# Binder mutations against a DUF2202 domain-containing protein

The target is a DUF2202 domain-containing protein from the Bacteroidota/Chlorobiota group.

Target sequence: MKNQLKNTGLGLILTAIIIAFGSCTKDKNTVNNDNNTGNLNKIDIQSQINTLPKESLSVDELKSLSFLREEEKLAMDVYTTLFNKWGVNIFNNISKSESTHMLAVLNLLNKYNLEDPVGANETGEFENIQLKALYDQLVSEGNTSTLNAYKVGATIEDLDLYDINKALVYIDNQDIRYVYEMLAKGSRNHLRSFYKNIINAGGTYTPQYISNEEFKTIINSEMETGN

Starting binder: MSDFEKITELLSKAFSNKDFRKLFLKKFEYKARFQMQFKKVKGKTSLTEEDLQEVLYEAVMTALFQQKEGLGEKDAEELIKLLEKAAS

A model of the two together, with the target as the first chain:
């Protein structure tokens, strides 16, 4: 096969387009993020992030921030979609929590002058195509019954904890660690809530990503308070 | 028909649609800016031709996965597979 996509005039045309567009991004912060009881927590989180040092950013930390920003959006989008389908308050309440988690990661992106992968993307739209595919799969599963919707919720929080735990192995920036540990705490509480709903609906859930030991520790302990 | 000829045919069909062109340009702009951030972390100041070809590939793939108008589902799946094969 000829290497036309790598070595063609199209590459030169796209180079000219990039030069012409320049870097001019608008502030994506909106006034409407104050629609829940977490407003003071959002201000406190931003203040804590800004108080911590701005350390050097590794390539892995850049990739992790971009990925986690979209993974939190995945959670919010799925829960919003399942709330619209079933009208069960757990999805509405946790989707608002995911909005707060998304904002915490956005504050890190802004602090480090990084592009926001969410941008103007709407529900179900992602820059990461694996997260797009996962959204489609999880919505399809969750739309079949309320029990499966609860299991989808548990799956998302299970995966989110797994990904955060892996990232914390290599993330050493204090501000990033602060946010990630806060997100993990939130995800542990979300997993507790979804698990209770699964059991109350007569179902079962076995962890798919985190260990059985970590899962049992989480579901057998109380909701965690504070940030 | 060769893989290259089929790729060219399907790309031409996709890019003939105005909504697909708008989606592609939006994704290309983000991918280019993200690649620039990645280069800056590595101490570089500009994108190479290889970087721009990678940005083009990623933008086309993302647009194909998210298009609402453009190629039909079967054509889009075929193009994605052909592009993945060509990039491997």
């Amino acid at each position: 096969m000829k290497n036309q996509l790598k070595n063609t005039g199209l590459g030169l045309i796209l180079t000219a387009i990039i030069i012409a567009f320049g870097s001019c991004t608008k502030d994506k912060n909106t006034v409407n993020n104050d629609n829940n009881t977490g407003n003071l927590n959002k201000i406190d989180i931003q203040s804590q992030i800004n108080t911590l040092p701005k350390e050097s950013l590794s390539v892995d930390e850049l990739k992790s921030l971009s990925f986690l920003r979209e993974e939190e959006k995945l959670a919010m989008d799925v829960y919003t979609t399942l709330f619209n389908k079933w009208g069960v308050n757990i999805f509405n309440n946790i989707s608002k929590s995911e909005s707060t988690h998304m904002l915490a990661v956005l504050n890190l992106l802004n602090k480090y002058n990084l592009e926001d992968p969410v941008g103007a993307n709407e529900t179900g739209e992602f820059e990461n195509i694996q997260l797009k595919a996962l959204y489609d799969q999880l919505v399809s599963e969750g739309n079949t019954s309320t029990l499966n919707a609860y299991k989808v919720g548990a799956t998302i929080e299970d995966l989110d904890l797994y990904d955060i735990n892996k990232a914390l192995v290599y993330i050493d920036n204090q501000d990033i660690r602060y946010v990630y540990e806060m997100l993990a705490k939130g995800s542990r509480n979300h997993l507790r809530s979804f698990y209770k709903n699964i059991i109350n609906a007569g179902g079962t859930y076995t962890p798919q990503y985190i260990s059985n030991e970590e899962f049992k520790t989480i579901i057998n302990s109380e909701m965690e308070t504070g940030n | 028909m060769s893989d290259f000829e089929k790729i060219t045919e399907l790309l031409s069909k996709a890019f003939s649609n105005k909504d697909f062109r708008k989606l592609f340009l939006k994704k290309f702009e983000y991918k280019a800016r993200f690649q620039m951030q990645f280069k800056k972390v590595k101490g570089k100041t500009s994108l190479t031709e290889e970087d721009l070809q990678e940005v083009l590939y990623e933008a086309v793939m993302t647009a194909l996965f998210q298009q609402k108008e453009g190629l039909g589902e079967k054509d889009a799946e075929e193009l994605i597979k052909l592009l993945e094969k060509a990039a491997s």

All structures and binding changes here are computed predictions, not measurements.

## Trial 1: V41A

The starting binder has no reliable placement on the target, so the contacts of its helix 2 residue V41 are unknown. Is V41A beneficial, detrimental or neutral?

Result: Detrimental, by prediction. The variant cannot be placed reliably either, so contacts offer no explanation. The starting binder remains the parent sequence.

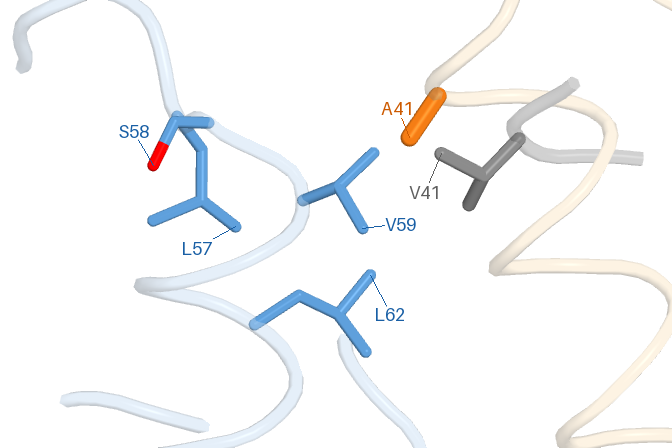
V41A, with the old side chain gray, the new one orange, and target L57, S58, V59 and L62 blue. Only one of the repeated predictions is pictured each time, with dashes for its possible hydrogen bonds; the text counts only contacts that most of the models share.

## Trial 2: Y30W

Binder Y30, also on helix 2, likewise has no known contacts. Does Y30W help or harm binding?

Result: It helps predicted binding greatly and is carried forward. The binder now takes a definite position, with W30 against target E115, P117 and E127. In this background, the larger ring may help it settle onto that loop.

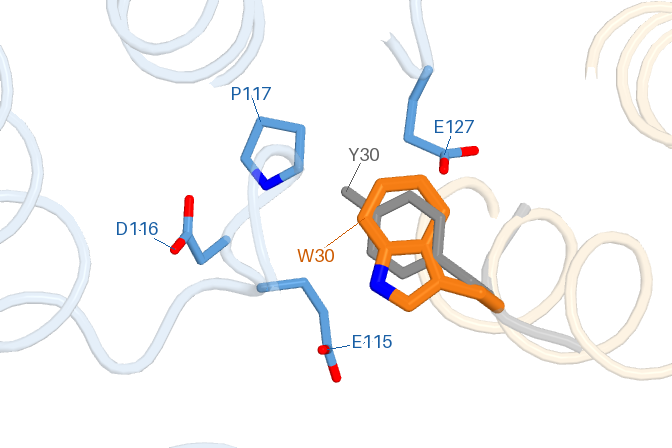
Y30W beside target E115, D116, P117 and E127, with the old binder overlaid on the new pose.

## Trial 3: W30R/M36E/F65V

Binder W30 rests on target E115, P117 and E127, while binder M36 has no consistent partner. On helix 3, F65 meets target I129 and K132. Would we regret ordering W30R/M36E/F65V?

Result: Probably, as predicted binding gets far worse. R30 forms a salt bridge with target E115 and a hydrogen bond to the D116 backbone, but leaves P117. V65 loses target I129, E36 finds no partner, and the binder moves. Losing the aromatic rings may be the cost, though no single mutation can be blamed.

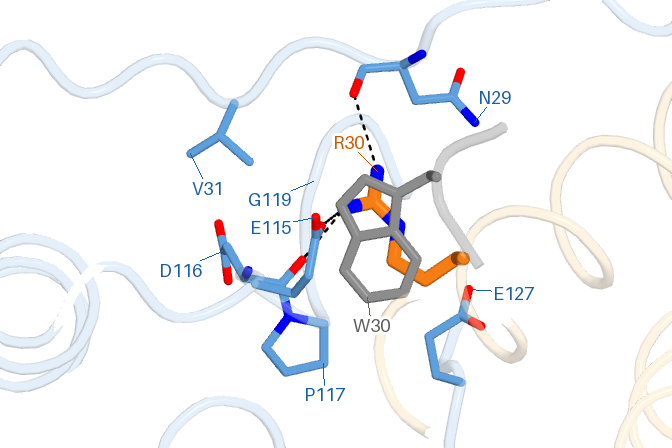
W30R near target E115, D116, P117 and E127.

## Trial 4: L83V

On binder helix 4, L83 touches target I13. Should L83V bind worse than the parent sequence?

Result: Yes, it is expected to bind worse. V83 has no stable contact, and as the binder shifts, its F4 leaves target L12, T15 and A16. Valine is probably too short to reach this hydrophobic stretch.

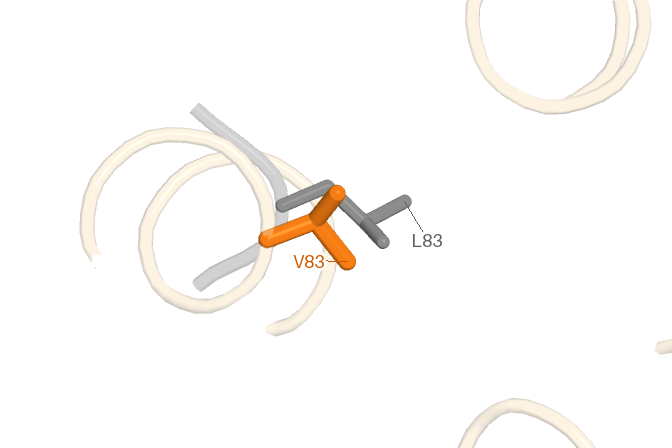
L83V with the old binder overlaid on the new pose and no target residue near enough to draw.

## Trial 5: Q53L

On binder helix 3, Q53 lies against target L14. What does Q53L do to complex formation?

Result: It is predicted to leave it about unchanged, so Q53 stays. L53 meets target L10 instead, and binder T62 stops packing against target E127. Trading one leucine neighbor for another apparently gains little.

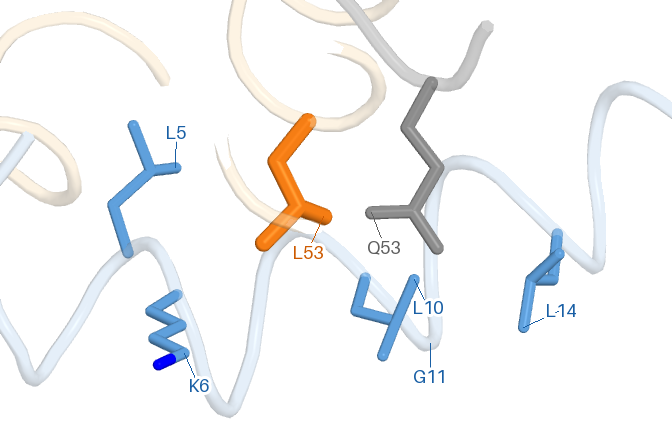
Q53L among target L5, K6, L10, G11 and L14.

## Trial 6: Q66N

Further along helix 3, binder Q66 touches target E125. Does Q66N give the target a stronger partner?

Result: Yes, a stronger one in the prediction, and N66 joins the parent sequence. It keeps target E125, adds K132 and hydrogen-bonds to the F126 backbone, suggesting that the shorter amide fits this loop better. The binder shifts: its K26 bonds with target N121 and E125, and its F24 reaches target I17, while helix 1 gives up contacts with target T15 and A16.

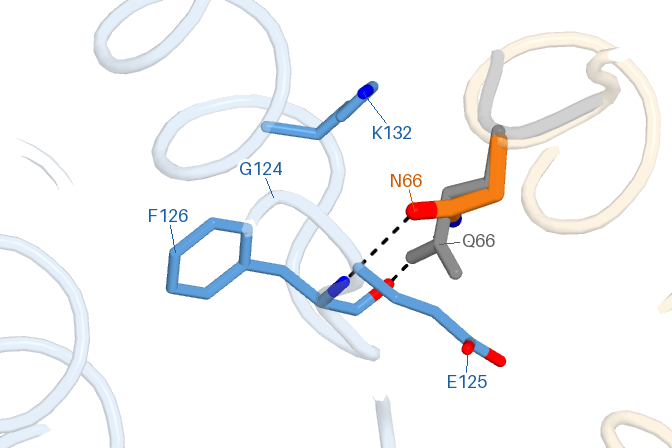
Q66N beside target G124, E125, F126 and K132, with the old binder overlaid on the new pose.

## Trial 7: K27L

On binder helix 2, K27 hydrogen-bonds to target N121 and forms salt bridges with E125 and E127. Which label fits K27L: beneficial, detrimental or neutral?

Result: Detrimental, with a large predicted loss. The binder can no longer be placed reliably. Leucine's side chain offers neither charge nor hydrogen bonds, so the mutation probably removes an anchor to the acidic loop.

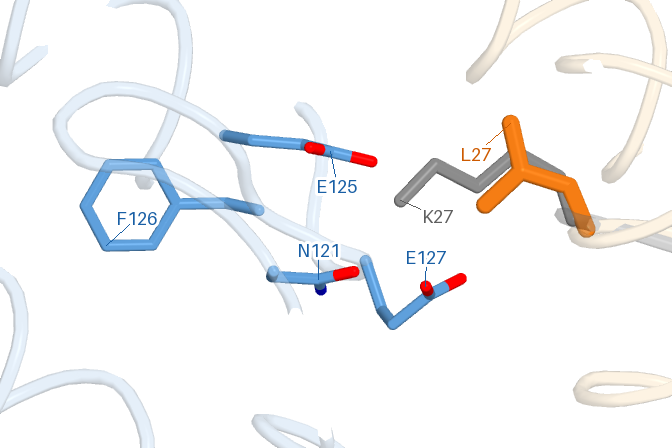
K27L overlaid on the earlier pose, with target N121, E125, F126 and E127.

## Trial 8: F24S/R33V/A87R

On binder helix 2, F24 touches target I17 and R33 touches target E115. On helix 4, A87 has no lasting contact. Does F24S/R33V/A87R help or harm?

Result: It harms predicted binding severely, leaving no dependable binding position. Losing a hydrophobic ring or a positive charge near target E115 could each matter, but this trial cannot separate the three mutations.

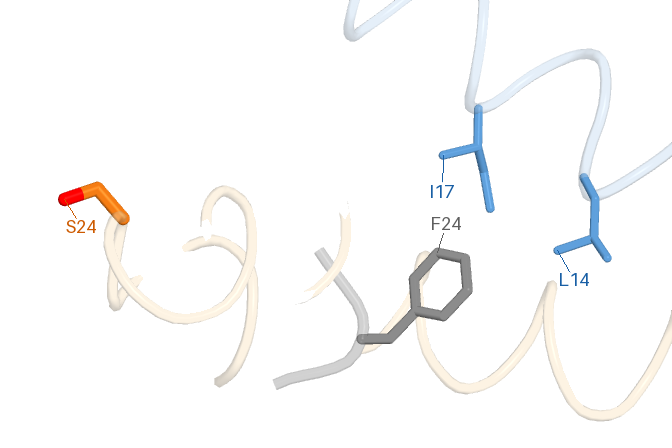
F24S overlaid on the earlier pose, with target L14 and I17.

## Trial 9: F38I

Binder F38, on helix 2, sits against V59 and K63 of a target helix. Is F38I an order we would regret?

Result: No, it improves predicted binding and is kept. I38 contacts target V59 and L62. The shifted binder brings its V41 to target S58, while its F24 and F28 leave target I17 and F21. A compact, branched side chain may fit this hydrophobic patch better than a ring.

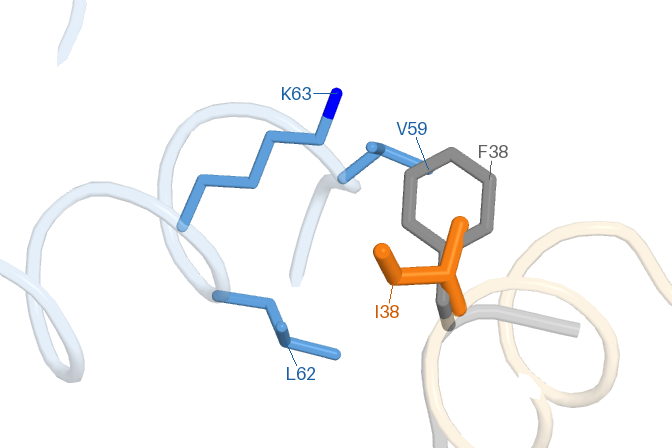
F38I beside target V59, L62 and K63.

## Trial 10: F4E/W30Y/F34Y

Binder F4, on helix 1, now has no regular partner. On helix 2, W30 touches target D116, P117 and E127 and bonds to the D116 backbone, while F34 meets target L62 and S66. Should F4E/W30Y/F34Y bind worse than the parent sequence?

Result: No, it is predicted to bind better and becomes the parent sequence. The pose adjusts, with Y30 on target E115, P117 and E127, Y34 on target L62, and E4 unengaged. These contacts neither explain the gain nor assign it to one mutation. Tyrosine's return does suggest that tryptophan's earlier advantage depends on the surrounding sequence.

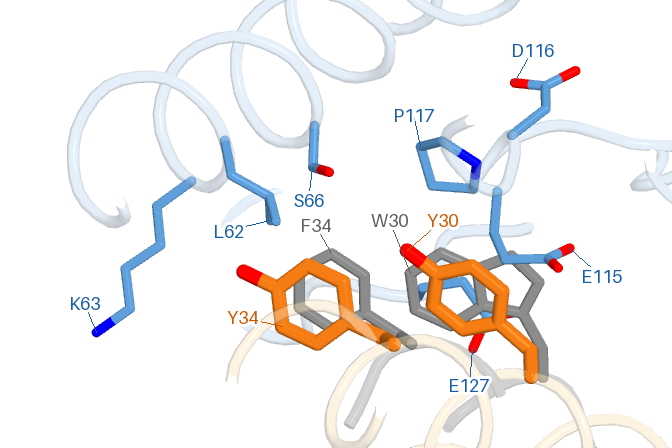
W30Y/F34Y with target L62, S66, E115, D116, P117 and E127.

## Trial 11: E4K

Binder E4 makes no persistent contact with the target. How does reversing its charge with E4K affect complex formation?

Result: Complex formation is predicted to be essentially unaffected, and E4 stays. The binder shifts, but K4 finds no partner either, which probably explains why the charge matters little.

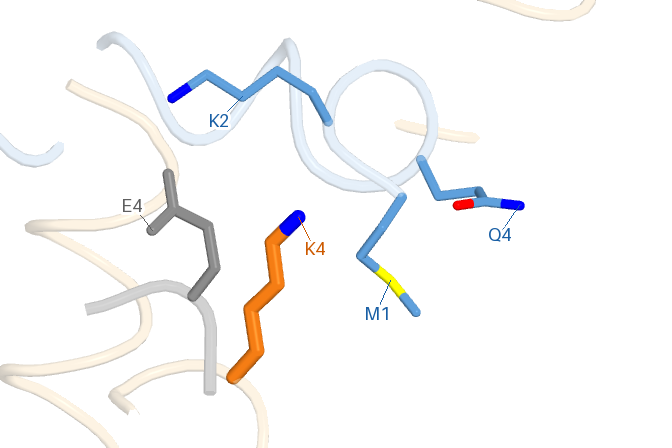
E4K near target M1, K2 and Q4.

## Trial 12: Y30W/K42Y/M61G

Binder Y30 lies on target E115, P117 and E127. Further along helix 2, K42 touches target V59, and on helix 3, M61 grazes target I129. Does Y30W/K42Y/M61G make a stronger partner?

Result: No, a weaker one as modelled. W30 trades target E115 for a bond to the D116 backbone, while Y42 and G61 keep the same neighbors. The binder moves, its V41 leaves target S58, and its T62 gains target I129 but loses a hydrogen bond to the E127 backbone. Those indirect losses may matter, but the responsible mutation is unclear.

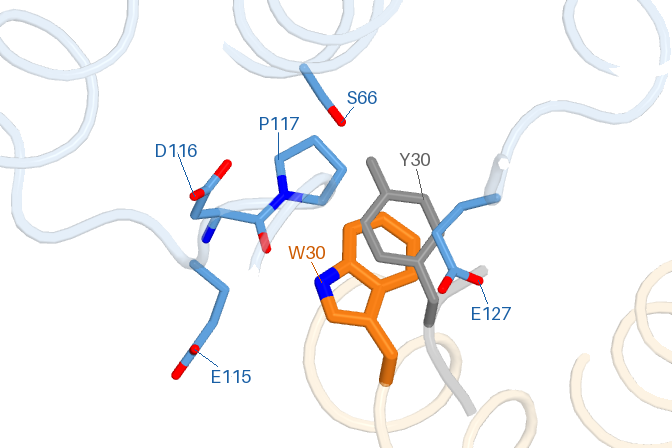
Y30W with target S66, E115, D116, P117 and E127.

## Trial 13: T8I/T62V/N66H

Binder T8, on helix 1, has no settled contact, and T62 bonds to the backbone of target E127. Binder N66 bonds to the backbone of target F126 and touches E125 and K132. Is T8I/T62V/N66H beneficial, detrimental or neutral?

Result: Detrimental, according to the prediction. I8 reaches target L12, and H66 keeps its backbone bond. V62 touches target E127 and I129 but lacks threonine's hydrogen-bonding hydroxyl. As the pose changes, binder K26 loses its bonds to target N121 and E125. The added packing seems not to repay the lost polar contacts.

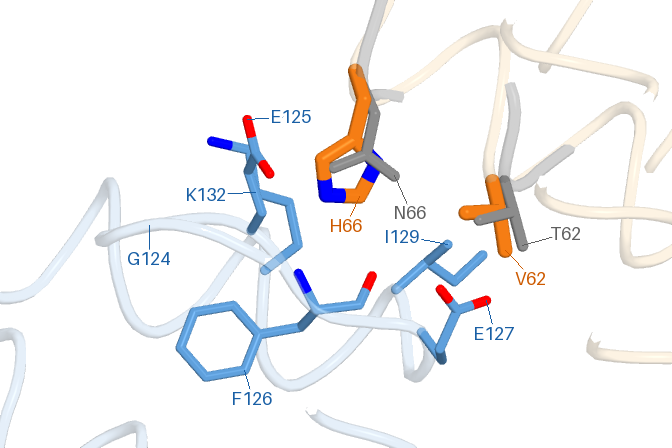
T62V/N66H near target E125, F126, E127, I129 and K132, with the old binder overlaid on the new pose.

## Trial 14: R33K

Binder R33 now forms a salt bridge with target E115. Does R33K help or harm?

Result: Neither, really: predicted binding is similar, and R33 stays. K33 touches target E115 without the bridge, while binder E54 gains one with target K2 and binder Y30 reaches target D116. These changes may offset each other.

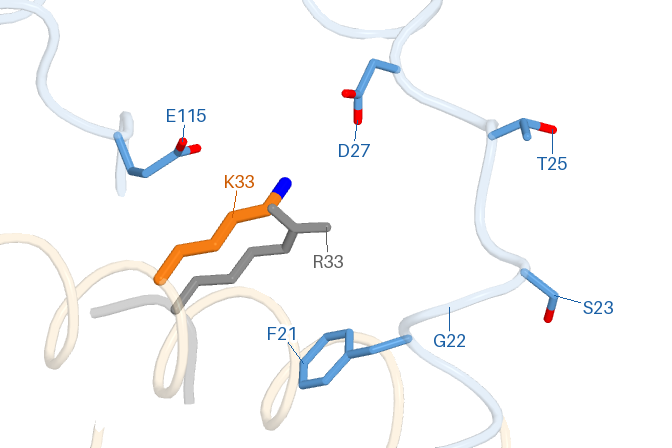
R33K with target F21, S23, T25, D27 and E115.

## Trial 15: T62K

On helix 3, binder T62 rests against target E127 and hydrogen-bonds to its backbone. Would we regret ordering T62K?

Result: Probably, since computed binding falls sharply. K62 gains a salt bridge with target E127 but loses the backbone bond. The binder shifts, and although its R33 bonds to the backbone of target K26, its own K26 loses the bridge to target E125 and its K27 loses the bond to target N121. The long lysine likely displaces a network worth more than the new charge pair.

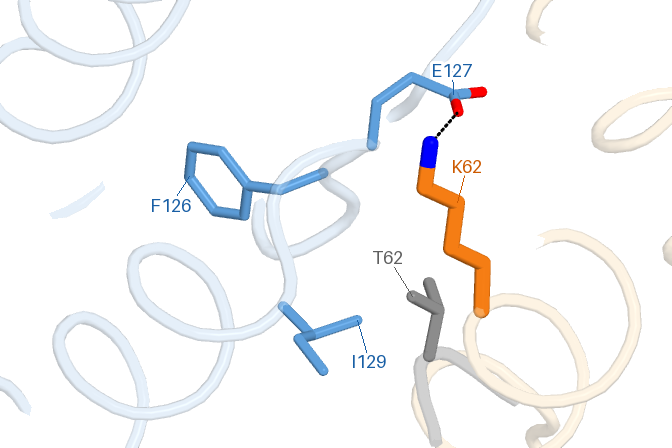
T62K beside target F126, E127 and I129.

## Trial 16: E4D

Binder E4, on helix 1, does not steadily engage the target. Should shortening it with E4D weaken binding?

Result: No, binding is expected to be about the same, and the parent sequence stands. D4 is also unengaged, consistent with a position outside the interface.

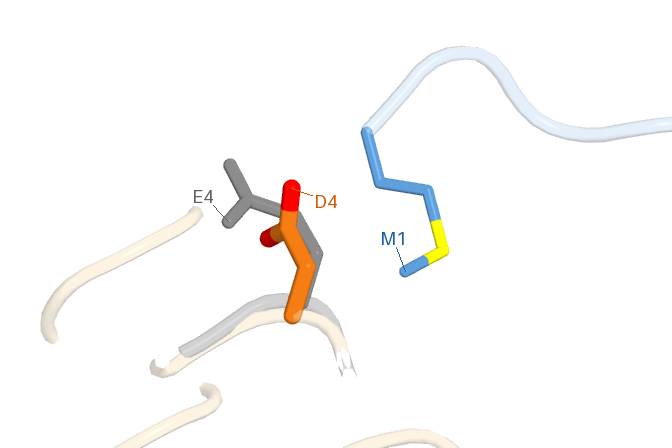
E4D near target M1, with the old binder overlaid on the new pose.

## Trial 17: Y30F

Binder Y30 contacts target E115, P117 and E127. What does removing its hydroxyl with Y30F do to complex formation?

Result: Little change is predicted, so Y30 stays. F30 keeps those neighbors and adds target D116, while binder R21 and Y34 reach target F21 and S66, respectively. The ring appears to matter more than the hydroxyl.

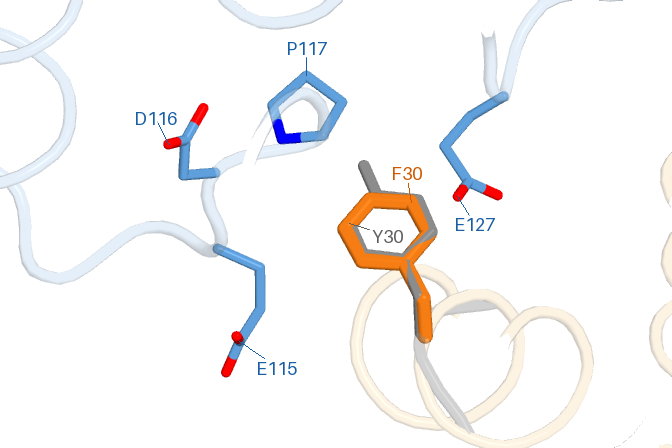
Y30F beside target E115, D116, P117 and E127, with the old binder overlaid on the new pose.

## What this target wants from a binder

The best design comes from trial 10. It differs from the start by F4E/F34Y/F38I/Q66N and is predicted to bind far better, with a confidently modelled interface.

Final binder: MSDEEKITELLSKAFSNKDFRKLFLKKFEYKARYQMQIKKVKGKTSLTEEDLQEVLYEAVMTALFNQKEGLGEKDAEELIKLLEKAAS

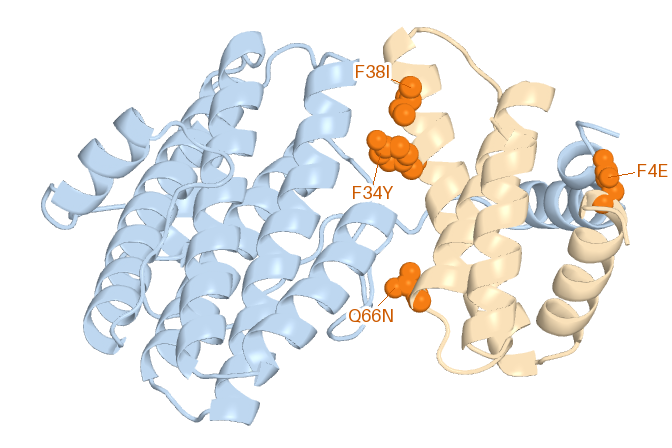
The final complex, with the target pale blue, the binder pale orange, and side chains that differ from the start as orange spheres.

Along the target's acidic loop, from N121 to E127, the predictions favor lysines at binder positions 26 and 27, together with short polar side chains, T62 and N66, that bond to the target backbone. Nearby, binder F65 covers target I129 and K132, and binder K68 pairs with target E122, though neither is tested alone.

Against target P117, they favor an aromatic ring at binder position 30. Tryptophan helps greatly in the starting sequence, while tyrosine and phenylalanine serve about equally in the final one. Beside target E115, binder position 33 accepts arginine or lysine, and binder Q37 supplies a backbone hydrogen bond.

At target V59 and L62, the predictions prefer isoleucine to phenylalanine at binder position 38, flanked by Y34, V41 and K42. Binder L56 and Y57 add hydrophobic contact with target L5, L10 and L14. Binder position 4 tolerates either charge.

The predictions argue against replacing binder K27 with leucine, shortening L83 to valine, putting lysine at position 62, or combining mutations that strip aromatic rings from the interface. They favor preserving the existing polar network over adding a contact at its expense.